# Substitutions in a nanobody directed at mini-ribonuclease 3

The nanobody covered a largely helical surface of mini-ribonuclease 3 from Bacillota, where a patch of hydrophobic side chains lay among charged ones.

Target sequence: MNESGNVLAFIGDAVLSLQVREYLVSKGVSQLSRLQQQSTRFVSASAQAEFMVSLIESDLLNETEVNVYKRGRNAKSKSVAKNADVITYRIATGFEALWGYLYLEGHHKRLDQLWSEFIKKVESQ

Starting nanobody sequence: QVQLQESGGGLVQAGGSLRLSCTASGRTISSLMIGWFRQAPGKEREFVATVVLLLDVDDYADSVKGRFTISRDNAKNTVYLQMNSLKPEDTAVYYCAARSIRLRLSRRNYEYWGQGTQVTVSS

The two are predicted to dock like this:
């Protein structure tokens, strides 16, 4: 996959959002306003950045995955959320690039493994 | 507890360079978000630069981009601020600050502060 870090993050954002929405529906959340409210706990830049900290600390990523994270982290930003911290935004973009890479390259078993760790981390908070 | 000690300040002519050091004790710098701040006489303290060393991500104030660079020496548990092409308006007391990366990442709300080191840039 030779896509830029921004393109990978673009895909990863959608993949993560879909996974979160499916998860919340599977948990019995049926009202749209609660689905939107609850999803923020998972898809926020802070949640993504905190998970990346845990992945790096635990040395769970291989060299290719770390390099993909760096491509997203280093991607030139065209727009940044007004209240987002630049450091947090860059880390989150790296995480989304990793997610997009795993999805586009068909690494679904790996993506499922990391998804399980992600949910475990967010729900323990 | 984390303790921070700055060094490397001094007097330098405009266009010159200095390297500030921030040595941490109590915790490894890889578990910290390190920030540099400065305060000129009569002014409020302002952000200069920050780094999350574990994730190799940094940020700089617009006024110092391209002139200042953060580096590290893990064996000495030290972060450096290399300051090049110094200008008189860079004159200030420079502070090193730290916070745990296990807390919410922010370039504000630093928990630990050094005592500061004076940098004076003459014209």
């Amino acid at each position: 996959m030779n896509e830029s870090g921004n393109v990978l993050a673009f895909i990863g954002d959608a993949v993560l959002s879909l996974q979160v929405r499916e998860y919340l529906v599977s948990k019995g959340v049926s009202q749209l306003s609660r689905l939107q409210q609850q999803s923020t706990r998972f898809v926020s830049a802070s949640a993504q950045a905190e998970f990346m900290v845990s992945l790096i600390e635990s040395d769970l990523l291989n060299e290719t995955e770390v390099n993909v994270y760096k491509r997203g982290r280093n991607a030139k930003s065209k727009s940044v959320a007004k209240n987002a911290d630049v450091i947090t935004y860059r880390i989150a973009t790296g995480f989304e690039a990793l997610w997009g890479y795993l999805y586009l390259e068909g690494h679904h078993k790996r993506l499922d493994q990391l998804w399980s760790e992600f949910i475990k981390k967010v729900e323990s908070q | 507890q984390v303790q921070l000690q700055e060094s490397g300040g001094g007097l330098v002519q405009a266009g010159g360079s200095l390297r500030l050091s921030c040595t941490a004790s109590g915790r490894t710098i890889s578990s910290l978000m390190i920030g540099w701040f400065r305060q000129a006489p009569g002014k409020e303290r302002e952000f200069v630069a920050t780094v999350v060393l574990l994730l190799d991500v940094d940020d700089y104030a617009d006024s110092v981009k391209g002139r200042f660079t953060i580096s590290r020496d893990n064996a000495k548990n030290t972060v450096y601020l290399q300051m090049n092409s110094l200008k008189p308006e860079d004159t200030a007391v420079y502070y090193c600050a730290a916070r745990s990366i296990r807390l919410r990442l922010s370039r504000r709300n630093y928990e630990y502060w050094g005592q500061g080191t004076q940098v004076t840039v003459s014209s």

Residues are numbered sequentially along each chain, without an antibody numbering scheme. The hydrophobic patch included target M52, V53, I56, Y69, I87 and I91, with E57, R73, D85 and R90 nearby. The binder met this surface through its CDR2 and CDR3 loops.

All structures and outcomes here were predicted by computation, and none was measured in an assay. Each variant was made from, and compared with, the best design up to that point, called the parent.

## L54T+I101L

Binder L54, in CDR2, rested against target I56 and E57, while I101, in CDR3, lay on target V53. The predicted effect of L54T+I101L on binding was unfavorable.

No reliable pose emerged. Threonine is shorter and more polar than leucine and may have covered target I56 poorly, but the reshaped side chain at 101 could also have been responsible.

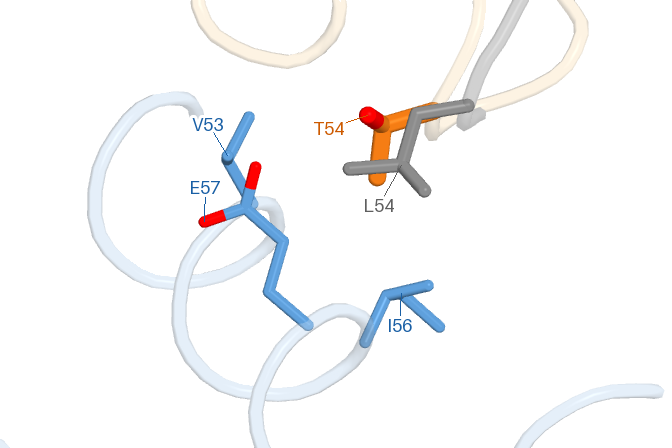
Binder L54T beside target V53, I56 and E57, with the old side chain gray, the new one orange and target residues blue. The close-ups each come from a single predicted structure, whose polar contacts are dashed; a bond that most other predictions lack is treated as absent in the text.

## L55M

Binder L55, in CDR2, sat among target M52, V53, Y69 and I91, with its backbone hydrogen-bonded to target R73. The L55M variant was predicted to bind far more strongly and became the parent.

Methionine kept these contacts and also reached target I56, although binder D56 lost its backbone hydrogen bond to target R73. The longer, unbranched side chain probably filled the hydrophobic pocket more completely.

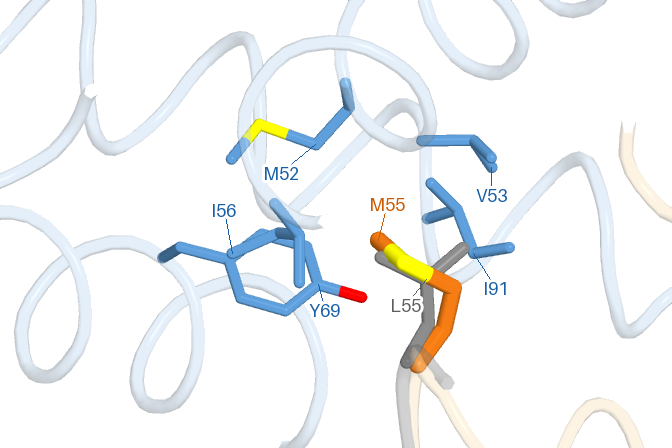
Binder L55M among target M52, V53, I56, Y69 and I91.

## V52I+D59G

In CDR2, binder V52 packed against target I87. Binder D59 lay against target V86 and I87, close to the like charge of D85. The modelled consequence of V52I+D59G was greatly weakened binding.

Isoleucine still met target I87, but glycine only grazed it. The pose shifted, bringing binder F47 onto target N83, binder R104 onto target E50, and binder R108 into a salt bridge with target D85. Lost packing at 59 may have outweighed any relief of repulsion, though V52I could have contributed.

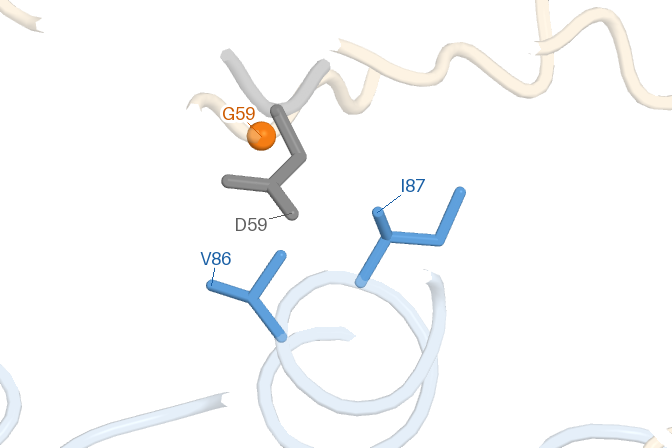
Binder D59G beside target V86 and I87.

## L54P

Proline replaced binder L54, which covered target I56 and E57. The predicted affinity of L54P fell far below that of the parent.

The complex could not be modelled with confidence. Proline lacks the reach of leucine and restricts the backbone, so it may have both removed packing and displaced the neighboring binder M55.

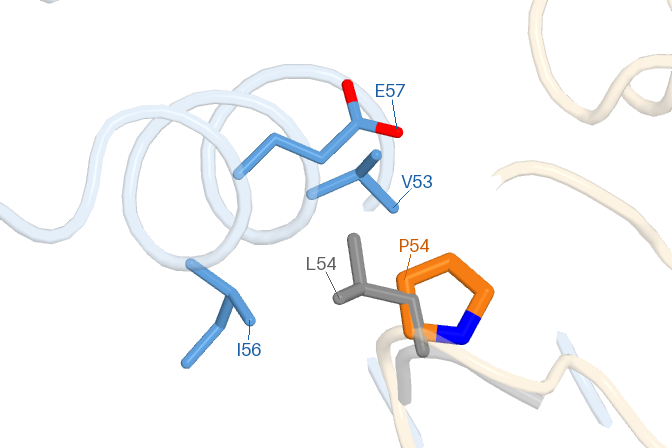
Binder L54P near target V53, I56 and E57.

## L54I+R102K

Binder L54 contacted target I56 and E57, and R102, in CDR3, formed a salt bridge with the same glutamate. The computed effect of L54I+R102K on binding was unfavorable.

Both new residues kept those interactions, and binder D58 gained a salt bridge to target R90. The contacts therefore did not explain the decline, which could not be assigned to either substitution.

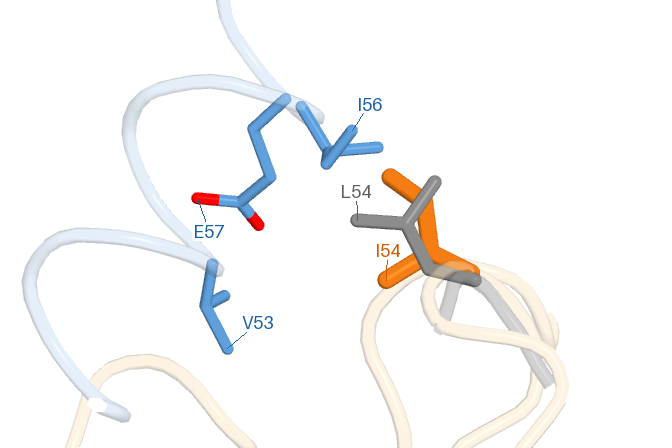
Binder L54I near target V53, I56 and E57.

## M55A

Binder M55 filled the pocket lined by target M52, V53, I56, Y69 and I91. With M55A, the nanobody was predicted to bind far more weakly than the parent.

No dependable pose was found. The lone methyl group of alanine presumably left much of the pocket empty.

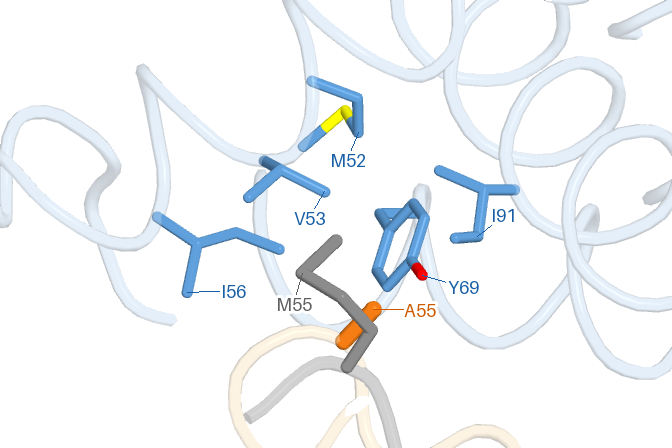
Binder M55A with target M52, V53, I56, Y69 and I91.

## V52I+D56Q

Binder V52 lay on target I87, while D56, also in CDR2, made only marginal contact with target R73. V52I+D56Q resulted in weaker predicted binding.

Isoleucine stayed on target I87, glutamine brushed target K70 and R73, and binder V57 no longer packed against R73. Removing a negative charge beside basic residues may have been costly. However, V52I had now appeared in two poorer variants and remained an alternative explanation.

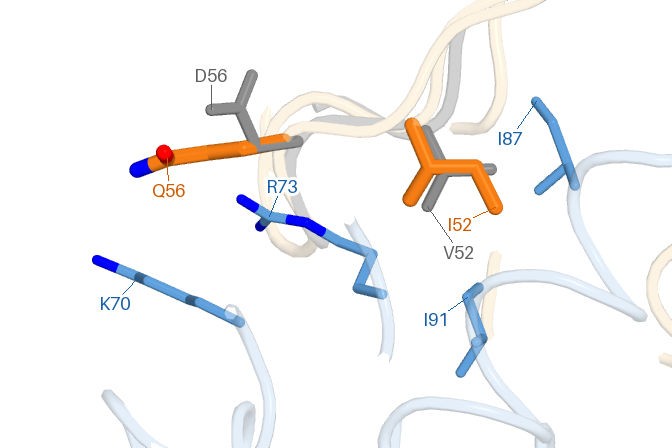
Binder V52I+D56Q with target K70, R73, I87 and I91.

## L103G

Binder L103, in CDR3, had no persistent contact with the target. The predicted affinity of L103G exceeded that of the parent, and the substitution was carried forward.

Glycine made only glancing contact with target E50, too little to account for the gain. It may have allowed the loop to settle more comfortably.

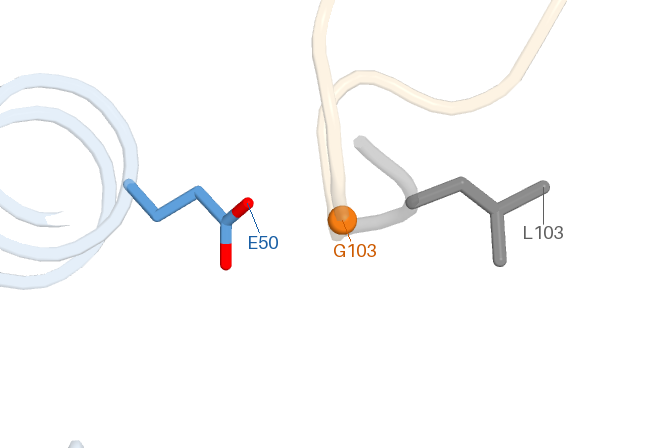
Binder L103G near target E50.

## D56E+R99K

Binder D56 only grazed target R73, and R99, in CDR3, had no stable target contact. The predicted effect of D56E+R99K on binding was favorable, and both substitutions entered the parent.

Glutamate formed a salt bridge with target R73, and binder S106 gained a backbone hydrogen bond to target D85. K99 remained out of steady contact. The extra methylene of glutamate plausibly brought its charge within reach of the arginine, although neither substitution was tested alone.

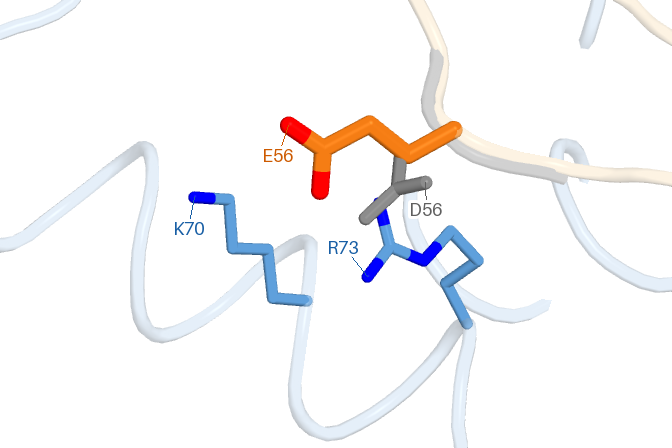
Binder D56E beside target K70 and R73.

## M55I+L105E

Binder M55 occupied the hydrophobic pocket, while L105, in CDR3, lightly touched target A49, V53, D85, I87, T88 and I91. The M55I+L105E variant was predicted to bind much more weakly than the parent.

It yielded no trustworthy pose. Isoleucine branches close to the backbone and may have fitted the pocket badly, while glutamate introduced a charge near hydrophobic residues and the acidic target D85. Either could have been disruptive.

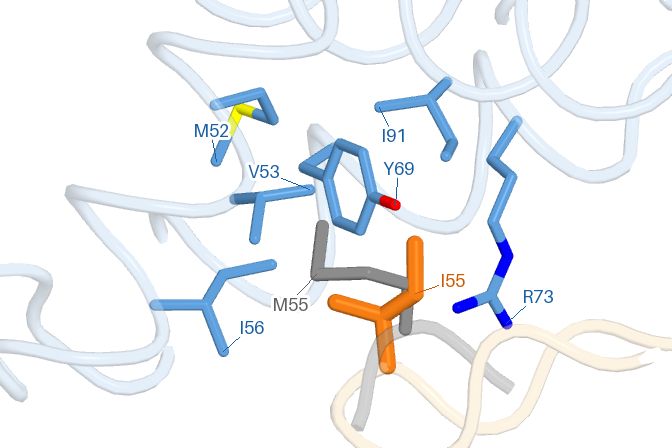
Binder M55I with target M52, V53, I56, Y69, R73 and I91.

## E56P+R107E

Binder E56 held the salt bridge to target R73, and R107, in CDR3, skimmed target D85. The computed consequence of E56P+R107E was sharply weakened binding.

Proline made a backbone hydrogen bond to target R73 in place of the salt bridge, and E107 had no lasting contact. The pose moved: binder D59 left target I87, and binder R104 and S106 lost their hydrogen bonds to target S46 and D85, respectively. Both substitutions removed a charge complementary to the nearby target, which may explain the decline.

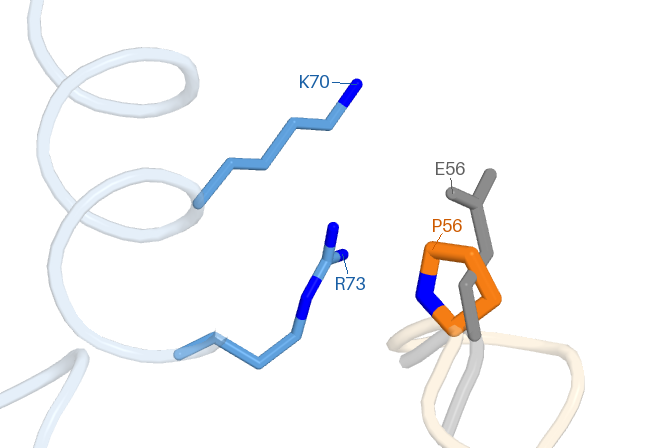
Binder E56P beside target K70 and R73.

## G103H+L105I

Binder G103 lay at the edge of target E50, and L105 loosely contacted the surface around target V53, I87 and T88. The modelled affinity of G103H+L105I trailed that of the parent by a wide margin.

Histidine barely met target E50, and isoleucine formed a backbone hydrogen bond to target T88. Elsewhere, binder E56 lost its salt bridge to target R73, and binder S106 its hydrogen bond to target D85. Bulk at 103 or altered branching at 105 may have disturbed CDR3, with effects reaching CDR2.

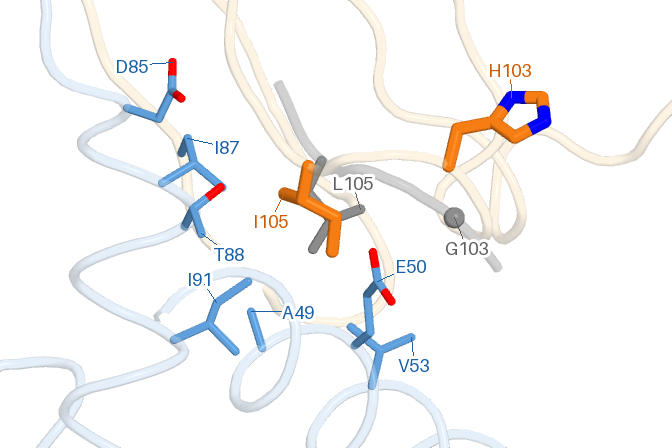
Binder G103H+L105I with target A49, E50, V53, D85, I87, T88 and I91.

## M55R

Arginine replaced binder M55, which packed among target M52, V53, I56, Y69 and I91. The predicted effect on binding was strongly unfavorable.

The variant could not be placed reliably. Arginine is long and flexible, like methionine, but its charge would be costly to bury in a hydrophobic pocket, especially near target R73.

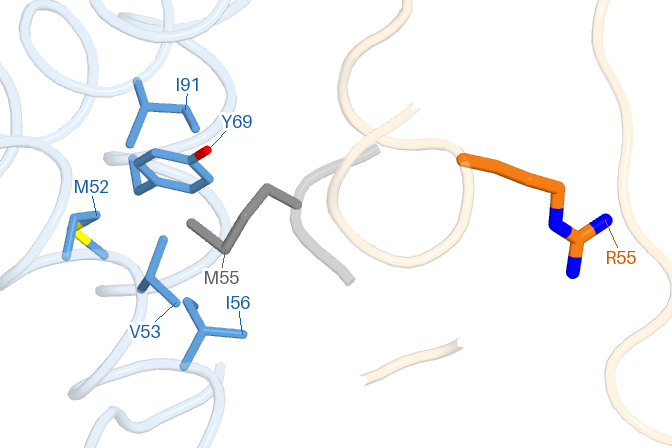
Binder M55R, superimposed on the parent's pose, with target M52, V53, I56, Y69 and I91.

## V57S+R107K

Binder V57, in CDR2, packed against target R73, I87 and R90, whereas R107 made slight contact with target D85. This variant was predicted to bind far more weakly than the parent.

No convincing pose was obtained. Valine suits both an isoleucine and the hydrocarbon stems of arginines, and the small, polar serine would cover them poorly. Since R107K conserved charge, V57S was the likelier cause, though it was not isolated.

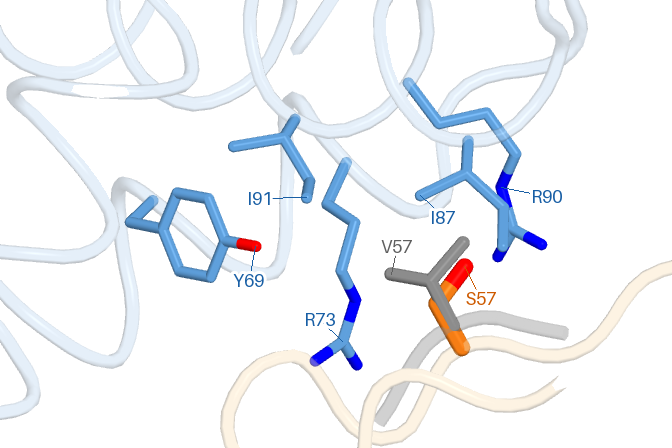
Binder V57S, overlaid on the parent's pose, with target Y69, R73, I87, R90 and I91.

## V52P

In the current parent, binder V52 touched target I87 only lightly. The modelled consequence of V52P was severely weakened binding.

The pose was left uncertain. Losing so slight a contact seemed an insufficient explanation, and proline may instead have distorted the backbone leading into binder residues 54 to 57.

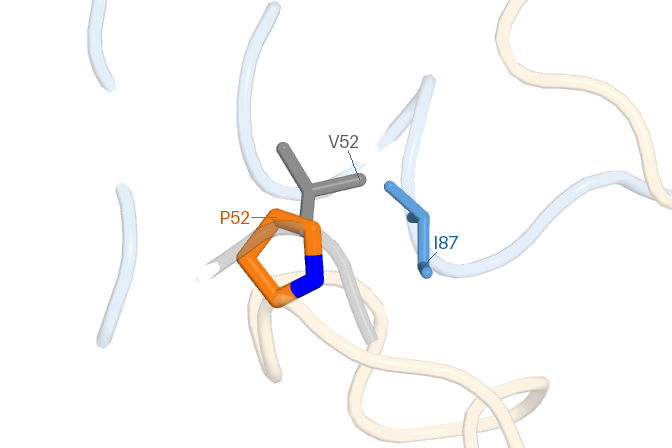
Binder V52P, laid onto the parent's pose, beside target I87.

## D58S

Binder D58, in CDR2, grazed target I87 and R90. The predicted affinity of D58S about equaled that of the parent, which was retained.

Serine made similarly faint contacts and also brushed target V86. Despite the nearby arginine, the negative charge at 58 apparently contributed little.

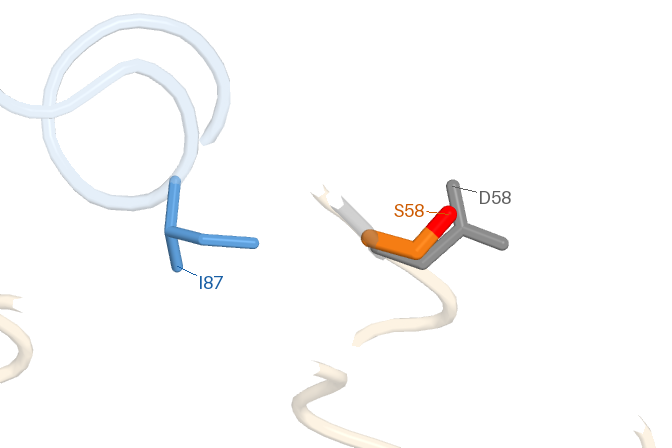
Binder D58S near target I87.

## M55A+D58T

Binder M55 filled the pocket between target M52, V53, I56, Y69 and I91, while D58 lightly met target I87 and R90. The computed effect of M55A+D58T on binding was unfavorable.

Alanine kept only the packing against target I91, with backbone hydrogen bonds to target Y69 and R73. Threonine made a backbone hydrogen bond to target R90, and binder M33 and L105 gained packing on target I87 and A49, respectively. These additions apparently did not make up for the vacated pocket. The decline was milder than for M55A alone, but the parents differed, so D58T could not be credited.

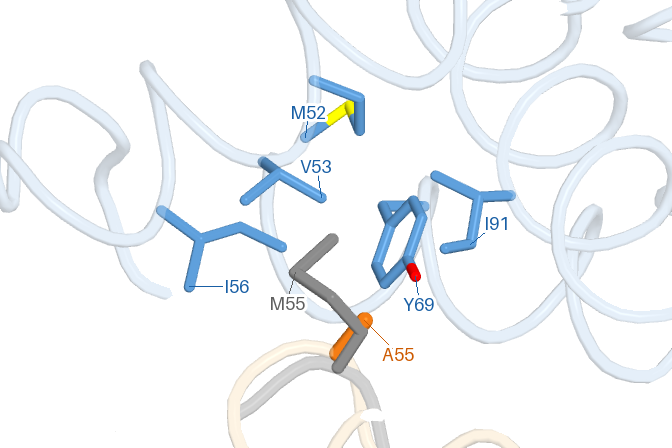
Binder M55A with target M52, V53, I56, Y69 and I91.

## The final design

The best design carried L55M+D56E+R99K+L103G. It had a confidently modelled interface and was predicted to bind far more strongly than the starting nanobody.

Final sequence: QVQLQESGGGLVQAGGSLRLSCTASGRTISSLMIGWFRQAPGKEREFVATVVLLMEVDDYADSVKGRFTISRDNAKNTVYLQMNSLKPEDTAVYYCAAKSIRGRLSRRNYEYWGQGTQVTVSS

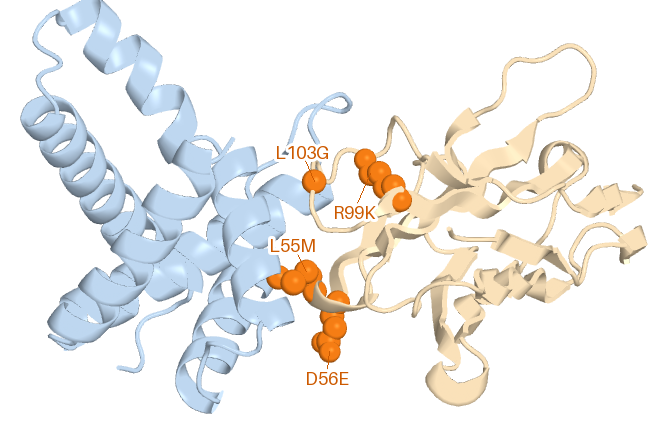
The final complex, with the target pale blue, the binder pale orange and side chains that differ from the start as orange spheres.

## What the target wants from a binder

The predictions favored a hydrophobic center supplied by CDR2. Binder position 55 was best served by methionine, which was long, flexible and uncharged enough to pack among target M52, V53, I56, Y69 and I91. Leucine at binder 54 covered target I56 and E57, and valine at 57 lay against target R73, I87 and R90. Binder T50, D59 and I101 extended the packing over target V86, I87 and V53.

Around this center, the favored design paired opposite charges: binder E56 with target R73, and binder R102 with target E57. Binder R104 and the backbone of S106 added hydrogen bonds to target S46 and D85. Glycine was preferred at binder 103, for reasons the contacts left unclear, and position 58 tolerated serine.

The predictions argued most directly against alanine or arginine at binder 55 and proline at 52 or 54. Evidence from paired substitutions, which was less certain, also discouraged isoleucine at 52, loss of the negative charge at 56, serine at 57, glycine at 59 and replacement of leucine at 105.